# Fitting a nanobody to the helices of Csm2

How can a nanobody grip a mostly helical surface where acidic, basic and nonpolar side chains lie close together? Covering nonpolar groups releases water, but covering a charge is costly unless a partner replaces the water it loses. This is the problem posed by a site on the CRISPR system Cms protein Csm2, from Bacillota.

Target sequence: MKTINETNYVDKAEKAIRSLRDKAEQQRKGRGELKIVTTSKIRNLLAMTADIYNQVLRCQKDSLDEKLKGRMEYLRVRFMYECGRDDKDKLVTNFVNEAQILDVLKEINGSKKNYILFSRYMEALIAFHKYYGGKD

Starting nanobody: QVQLVESGGGLVQAGGSLRLSCAASGITFSDYFLAWYRQDPGKQRALVARIPEDGSTIYDDSVKGRFTISRDNAKNTVHLQMNSLKPEDTAVYYCNALDTDRMEFYWGQGTQVTVSS

Modelled complex:
Amino acid sequence: MKTINETNYVDKAEKAIRSLRDKAEQQRKGRGELKIVTTSKIRNLLAMTADIYNQVLRCQKDSLDEKLKGRMEYLRVRFMYECGRDDKDKLVTNFVNEAQILDVLKEINGSKKNYILFSRYMEALIAFHKYYGGKD
Amino acid sequence: QVQLVESGGGLVQAGGSLRLSCAASGITFSDYFLAWYRQDPGKQRALVARIPEDGSTIYDDSVKGRFTISRDNAKNTVHLQMNSLKPEDTAVYYCNALDTDRMEFYWGQGTQVTVSS
């Protein structure tokens, strides 16, 4: 996977969350509440992947079957849809862009290892978001 | 109960060296991603260096070539050798351990590093 790998995905997740927070702070200019995606919303995005994750874990080969590949393409569409539903503040869009989620999803390329890495990356994003004061 | 304790901070002249150490109780470091972070006044903590379980290393560009992170799993410690120190390295430095299976973070209380010109 080009965007993340087994040794850097934690660092990439932290940098994405810090960048997201820095940009949200710049837009706020010290006024009002920080407008940033909630931890609950990120968990909801990850929850869309849970059924696929369970099926991926049961695969014995790294190359996933066509049914699972199709579900992964639909997952990319679902993430794009959630960005399009975003309100005027673009909270989901900004998160998905900073974390390069659509690129990571594309780079899974039907690989079991890559899907598991994507899932761990999403969990790292949640963990850092919560650590740096993200709201539920 | 997990406890991380940093030591080795202090005042040093520019160009000097310090060695930070972090010892853990309540966890076994061999199963963790270990890191050193720094915090400047009014800013978020920033990664300085990380060492995953496999011993590979990641450094912030500002410290690359000057700082070395290392781990001693037998002693349950992680270290940061800080060479060629500059006044801009002045910060509170924090030890960090991450359980990547549970995505749980453990932090030390921090140790002050002050580099005078």

Every structure here, and every gain, loss or tie, is estimated by computation rather than measured. Residues are numbered sequentially along each chain, not by an antibody scheme. Mutations are always in the nanobody, whose binding loops are CDR1, CDR2 and CDR3. Each mutant is compared with the parent sequence, the best design so far. The first parent has no reliably modelled position on the target.

## Mutant 1

What follows from mutating Ile58 to Val in CDR2 and Leu98 to Trp in CDR3?

The pair is predicted to diminish binding and is dropped. One side chain loses a carbon and the other becomes a large aromatic, but neither parent nor mutant docks convincingly, so contacts cannot explain the decline.

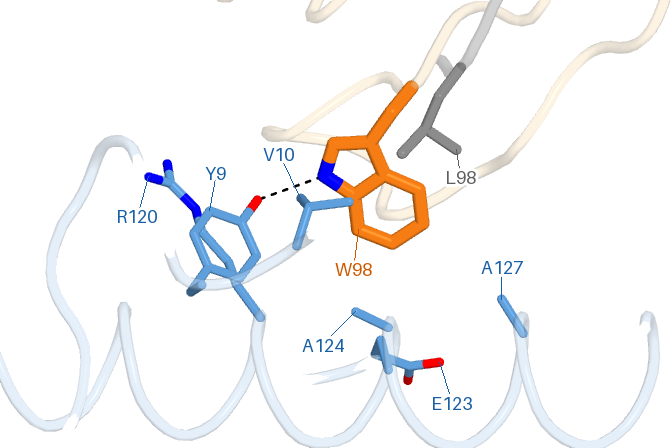
Leu98 to Trp near target Val10, Ala124 and Ala127, with the old side chain gray, the new one orange and target residues blue. These views use one predicted model apiece and draw its polar contacts as dashes; the text goes by what most predictions agree on, which may be fewer bonds.

## Mutant 2

How does the nanobody fare with Phe33 to Met in CDR1 and Ile58 to Gly in CDR2?

It is a poorer predicted binder, so the starting sequence stays. Both mutations remove nonpolar bulk, though with the placement still uncertain, no particular contact can be blamed.

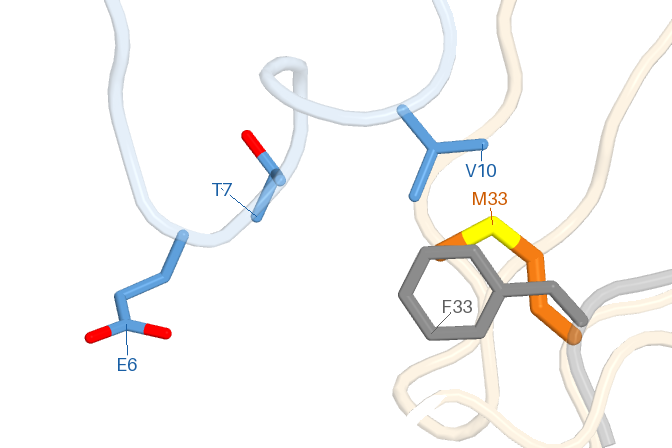
Phe33 to Met, with target Glu6, Thr7 and Val10.

## Mutant 3

What is the effect of Asp54 to Asn in CDR2 with Glu104 to Lys in CDR3?

These mutations are predicted to boost binding, and both enter the parent sequence. A credible pose appears, in which Asn54 grazes target Thr7 and Lys104 has no lasting partner. Such sparse contact explains little. Shedding negative charge may ease the approach to target Asp11 and Glu14, but neither mutation is tested alone.

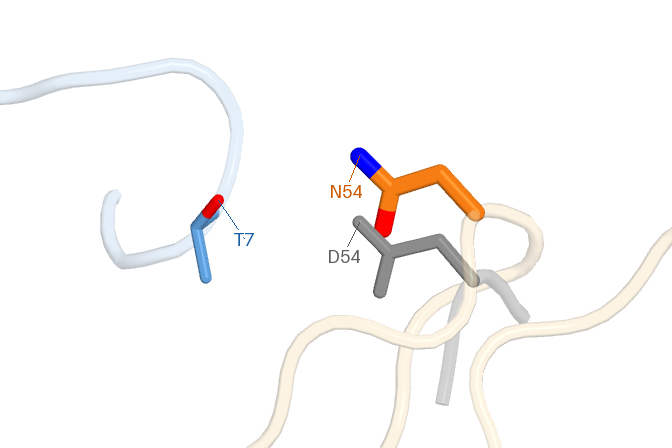
Asp54 to Asn, with target Thr7.

## Mutant 4

What happens when CDR3 takes Asp101 to Arg and Lys104 to Arg?

Predicted binding is essentially unchanged, and the parent sequence stands. Asp101 forms a salt bridge with target Arg120, which Arg101 only brushes. Position 104 stays clear of the target. The tie suggests that this bridge is dispensable, perhaps because water competes for both charges.

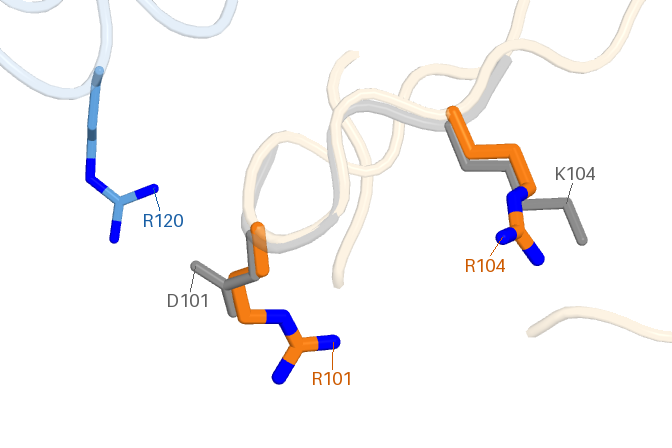
Asp101 to Arg and Lys104 to Arg, with target Arg120.

## Mutant 5

What comes of Arg50 to Tyr, Pro52 to Glu and Ser56 to Thr in CDR2, plus Met103 to Ile in CDR3?

The set is predicted to diminish binding sharply and is discarded. In the parent, Arg50 rests on target Val10 and forms salt bridges with Asp11 and Glu14. Pro52 and Ser56 lie against target Thr7, and Met103 against target Tyr9, Glu123 and Ala124. The mutant has no dependable pose. Losing Arg50's charge is a plausible cause, though any of the mutations could contribute.

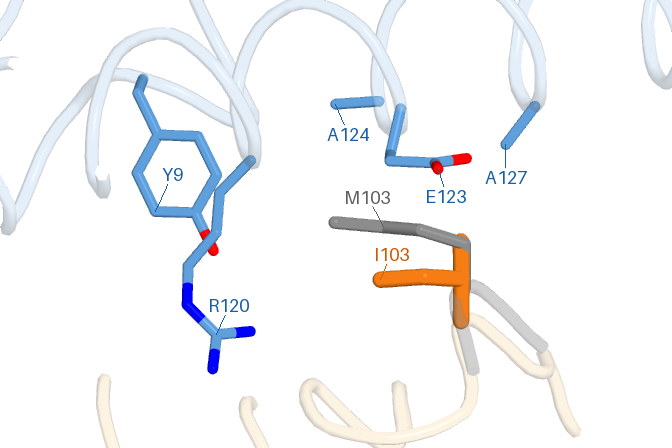
Met103 to Ile, overlaid on the parent's pose, with target Tyr9, Glu123 and Ala124.

## Mutant 6

Where do Leu98 to Phe and Thr100 to Val, both in CDR3, leave the design?

They make a much poorer predicted binder, and the parent is kept. Leu98 sits against target Val10, and Thr100 makes a backbone hydrogen bond to target Arg120. The more hydrophobic loop no longer docks reliably. Valine resembles threonine in shape and retains its backbone groups, so the old contacts offer no clear explanation.

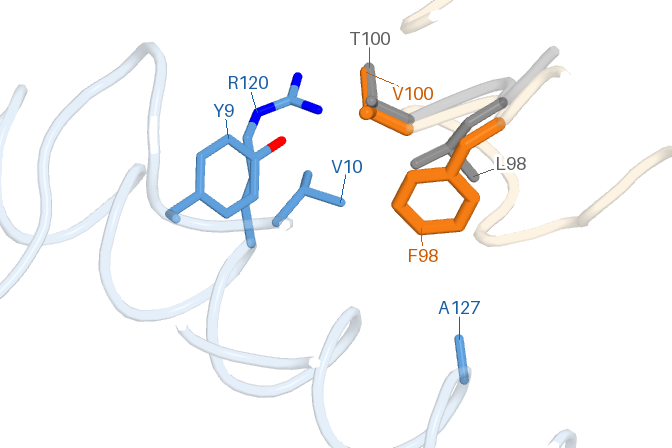
Thr100 to Val and Leu98 to Phe, with target Tyr9, Val10, Arg120 and Ala127.

## Mutant 7

How does CDR2 respond to Arg50 to Gln and Ser56 to Tyr?

A steep fall in binding is predicted, so neither is retained. The pose becomes uncertain. Glutamine can donate hydrogen bonds but cannot replace Arg50's salt bridges to target Asp11 and Glu14. Tyrosine may also be too bulky where Ser56 meets target Thr7.

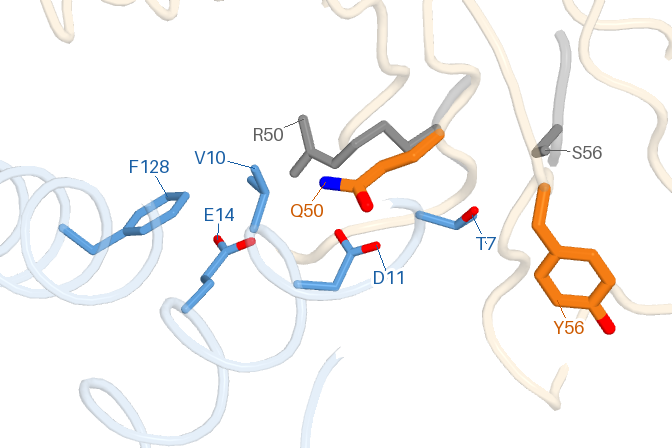
Arg50 to Gln and Ser56 to Tyr, overlaid on the parent's pose, with target Thr7, Asp11 and Glu14.

## Mutant 8

What results from Phe33 to Ser in CDR1, Asn54 to Asp in CDR2, and Thr100 to Val and Arg102 to Ala in CDR3?

This mutant is a far poorer predicted binder and is set aside. It has no credible pose, and it gives up the ring that Phe33 lays on target Tyr9 and Val10. Asn54 only grazes the target and Arg102 has no steady contact, but their replacements make the nanobody more negative, which may matter. Thr100, the backbone partner of target Arg120, changes too, so the cause remains open.

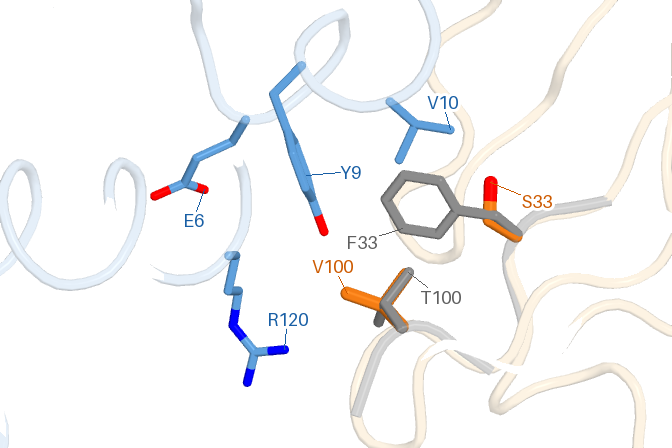
Phe33 to Ser and Thr100 to Val, overlaid on the parent's pose, with target Tyr9, Val10 and Arg120.

## Mutant 9

What do Arg50 to Leu and Asn54 to Arg do in CDR2?

They are predicted to diminish binding greatly, leaving the parent in place. No reliable pose remains. Leucine could cover target Val10 but offers no charge to Asp11 or Glu14. Net charge is conserved, which suggests that an arginine at position 54, by target Thr7, cannot stand in for Arg50.

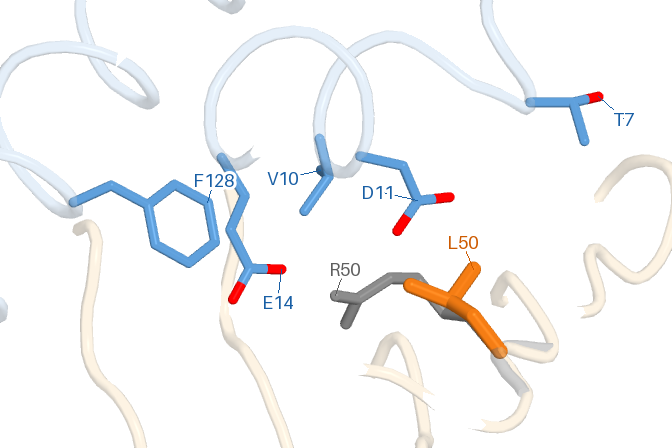
Arg50 to Leu, overlaid on the parent's pose, with target Val10, Asp11 and Glu14.

## Mutant 10

How does the design fare with Leu98 to Ile and Asp101 to Ser in CDR3?

It is about as good a predicted binder as the parent, which is retained. Leu98's packing on target Val10 gives way to glancing contact with Val10 and Phe128. Ser101 loses the salt bridge to target Arg120, again suggesting that the bridge contributes little.

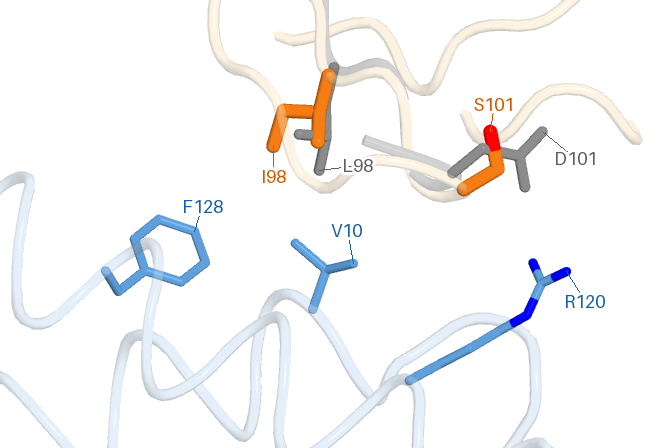
Leu98 to Ile and Asp101 to Ser, with target Val10, Arg120 and Phe128.

## Mutant 11

What happens when Leu34 to Thr in CDR1 joins Leu98 to Phe, Thr100 to Val and Asp101 to Arg in CDR3?

The combination is predicted to boost binding greatly and becomes the parent sequence. Where Leu98 covers only target Val10, Phe98 also reaches Ala124, Ala127 and Phe128. Val100 trades a backbone hydrogen bond for packing on target Tyr9, Arg120 and Ala124. Arg101 lies against target Arg120 despite their like charges, as arginines can. Met103 leaves target Ala124 and gains Ile126, while Phe105 gains target Tyr131.

Broader nonpolar burial probably explains the gain, since small alanines leave room for a ring. Yet Phe98 and Val100 fare badly in mutant 6. Their value evidently depends on Arg101, on Thr34 (which, like Leu34, makes no steady target contact), or on both.

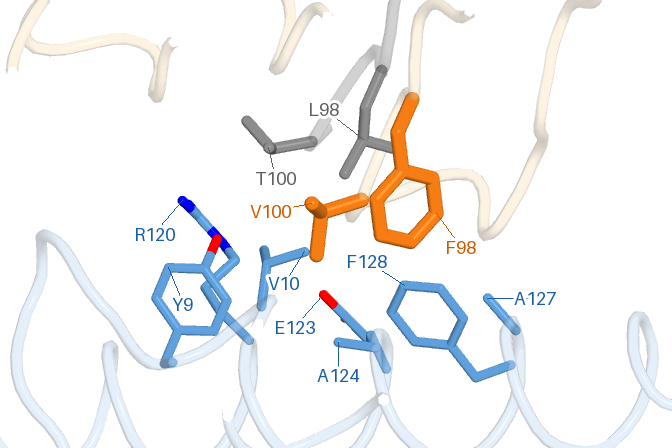
Thr100 to Val and Leu98 to Phe, with target Tyr9, Val10, Arg120, Ala124, Ala127 and Phe128.

## Mutant 12

What is the effect of Arg50 to His and Ile58 to Thr in CDR2?

The result is a much poorer predicted binder, and both are dropped. Docking becomes unreliable. Histidine is shorter than arginine and mostly neutral, so it probably cannot bridge target Asp11 and Glu14. Threonine also shrinks the side chain that Ile58 rests on target Asp11.

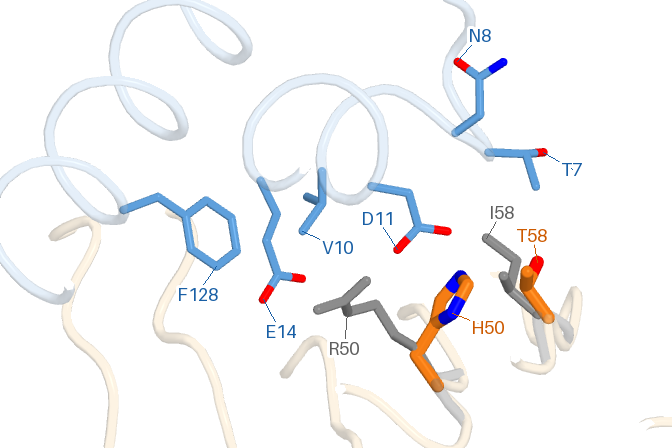
Arg50 to His and Ile58 to Thr, overlaid on the parent's pose, with target Val10, Asp11 and Glu14.

## Mutant 13

What follows from Phe33 to Thr in CDR1 and Glu53 to Pro in CDR2?

This is a better predicted binder, and both mutations carry forward. Thr33 keeps Phe33's contact with target Val10 but releases Tyr9. Position 53 has no steady target contact before or after. Meanwhile, Arg50 gains packing on target Asp11, and Ser56 on target Thr7. A smaller residue 33, or a stiffer and less acidic CDR2, may let the loop settle closer.

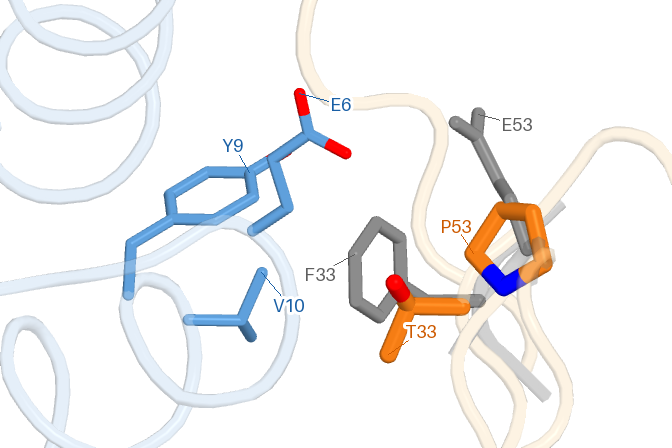
Phe33 to Thr and Glu53 to Pro, with target Glu6, Tyr9 and Val10.

## Mutant 14

What comes of Arg50 to Met, Ser56 to Asp and Ile58 to Val in CDR2, with Val100 to Ile in CDR3?

They are predicted to diminish binding severely and are not kept. The pose loses its definition. Methionine has much of Arg50's length but no charge for target Asp11 and Glu14, and Asp56 adds an acid beside target Thr7. Ile58's fit on target Thr7, Asn8 and Asp11, and Val100's on target Tyr9, Arg120 and Ala124, may also suffer.

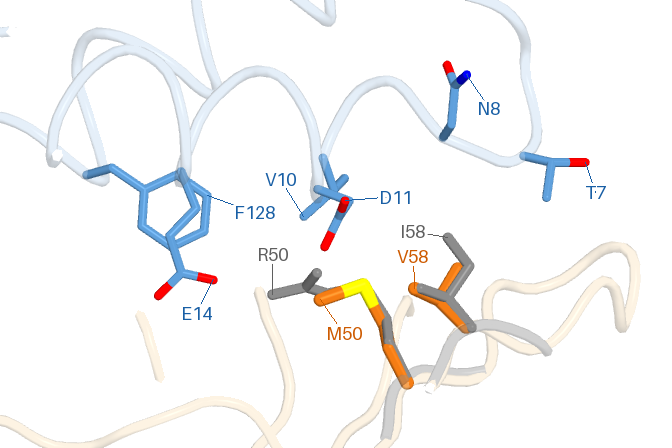
Arg50 to Met and Ile58 to Val, overlaid on the parent's pose, with target Thr7, Asn8, Asp11 and Glu14.

## Mutant 15

How does the nanobody respond to Phe29 to Leu in CDR1 and Ser56 to Asn in CDR2?

The pair is predicted to boost binding and joins the parent sequence. Asn56 preserves Ser56's packing on target Thr7 and adds a hydrogen bond, plausibly through the longer reach of its amide. Position 29 stays off the target, although an indirect contribution cannot be excluded.

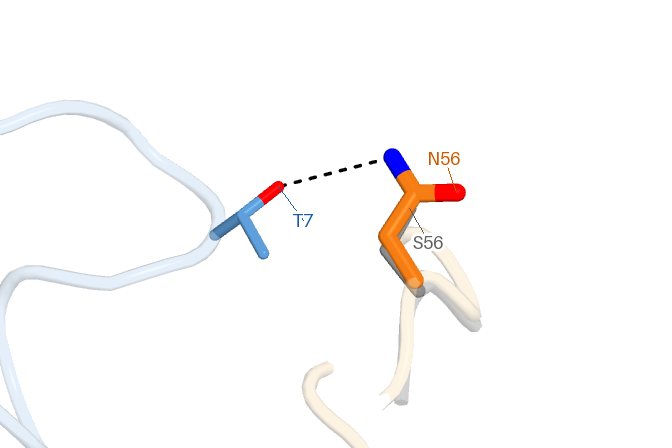
Ser56 to Asn, with target Thr7.

## Mutant 16

What do Thr33 to Ser in CDR1 and Arg101 to Gly in CDR3 do?

They yield a far poorer predicted binder, so the parent stays. Lacking threonine's methyl group, Ser33 only skims target Val10. Gly101 abandons the packing on target Arg120 and just brushes Glu123. Val100 also loses target Ala124, and framework Gln44 loses its hydrogen bond to target Arg18. Less packing and a floppier CDR3 may loosen the wider interface.

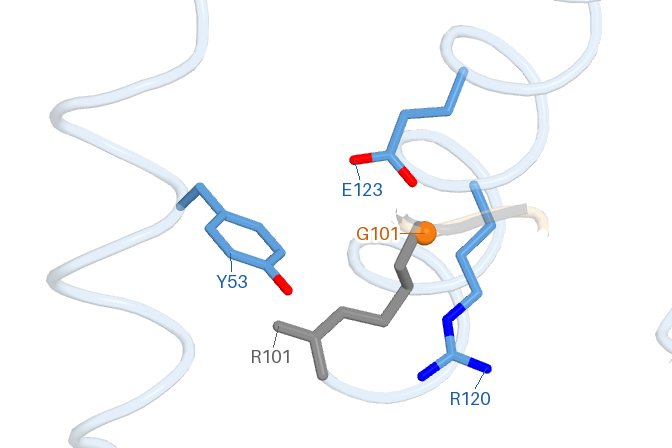
Arg101 to Gly, with target Tyr53, Arg120 and Glu123.

## Mutant 17

What results from Arg50 to Val, Pro52 to His and Asn56 to Met in CDR2, plus Val100 to Tyr in CDR3?

Predicted binding drops steeply, and the mutant is discarded. No convincing pose is found. Val50 cannot pair with target Asp11 and Glu14, and both Pro52's packing and Asn56's hydrogen bond at target Thr7 are put at risk. Tyrosine may also overfill Val100's place by target Tyr9 and Ala124.

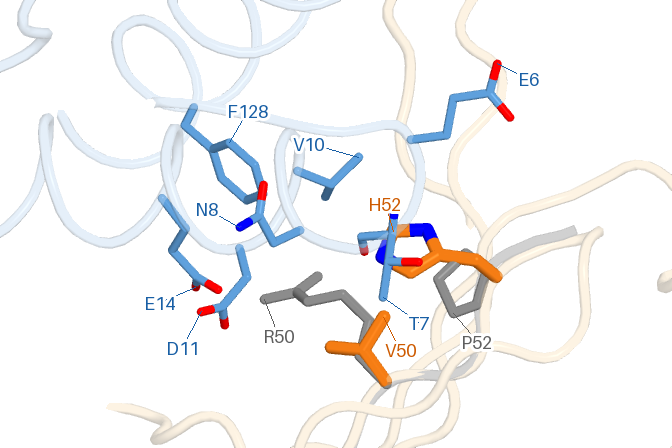
Arg50 to Val and Pro52 to His, overlaid on the parent's pose, with target Thr7, Asp11 and Glu14.

## Mutant 18

How does the design fare with Arg50 to Val and Pro52 to Leu in CDR2, and Phe98 to Ile and Arg101 to Tyr in CDR3?

It is a much poorer predicted binder, and the parent is retained. The placement is again uncertain. Arg50's salt bridges and Phe98's ring on the target's nonpolar patch are removed together, along with Pro52 at target Thr7 and Arg101 at target Arg120, so the loss cannot be apportioned.

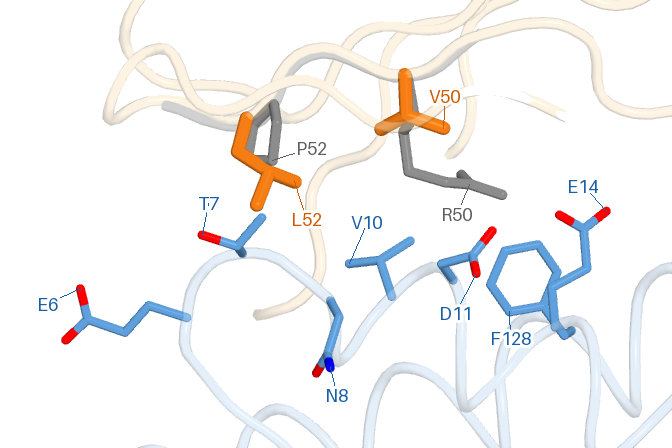
Arg50 to Val and Pro52 to Leu, overlaid on the parent's pose, with target Thr7, Val10, Asp11 and Glu14.

## What this target wants from a binder

The best design is mutant 15, a far better predicted binder than the start, with a confidently modelled interface.

Final nanobody: QVQLVESGGGLVQAGGSLRLSCAASGITLSDYTTAWYRQDPGKQRALVARIPPNGNTIYDDSVKGRFTISRDNAKNTVHLQMNSLKPEDTAVYYCNAFDVRRMKFYWGQGTQVTVSS

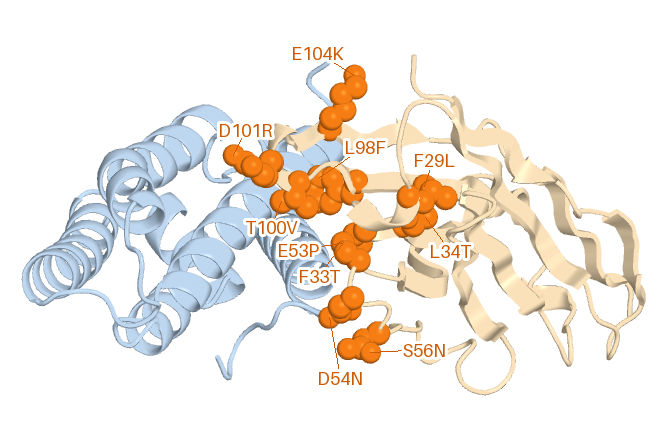
The whole final complex, with the target pale blue, the nanobody pale orange and side chains that differ from the start as orange spheres.

The predictions favor a long, positive side chain at nanobody position 50, where arginine pairs with target Asp11 and Glu14. Every mutant replacing it loses its pose, although each carries other mutations too. Around target Thr7, they favor compact Pro52, hydrogen-bonding amides at Asn54 and Asn56, and nonpolar Ile58. Thr33 is enough to cover target Val10.

In CDR3, they favor aromatic Phe98 on target Val10, Ala124, Ala127 and Phe128, with small, nonpolar Val100 beside target Tyr9. That pair is favored only in a design that also has Thr34 and Arg101, the latter resting on target Arg120. Met103 and Phe105 extend the nonpolar cover to target Ile126 and Tyr131. From the framework, Trp107 also meets target Tyr131, while Tyr37 and Gln44 hydrogen-bond to target Glu14 and Arg18, respectively.

The predictions argue against removing the charge at position 50, trimming positions 33 and 101 together, and, more tentatively, placing acids in CDR2. They give little reason to insist on a salt bridge to target Arg120.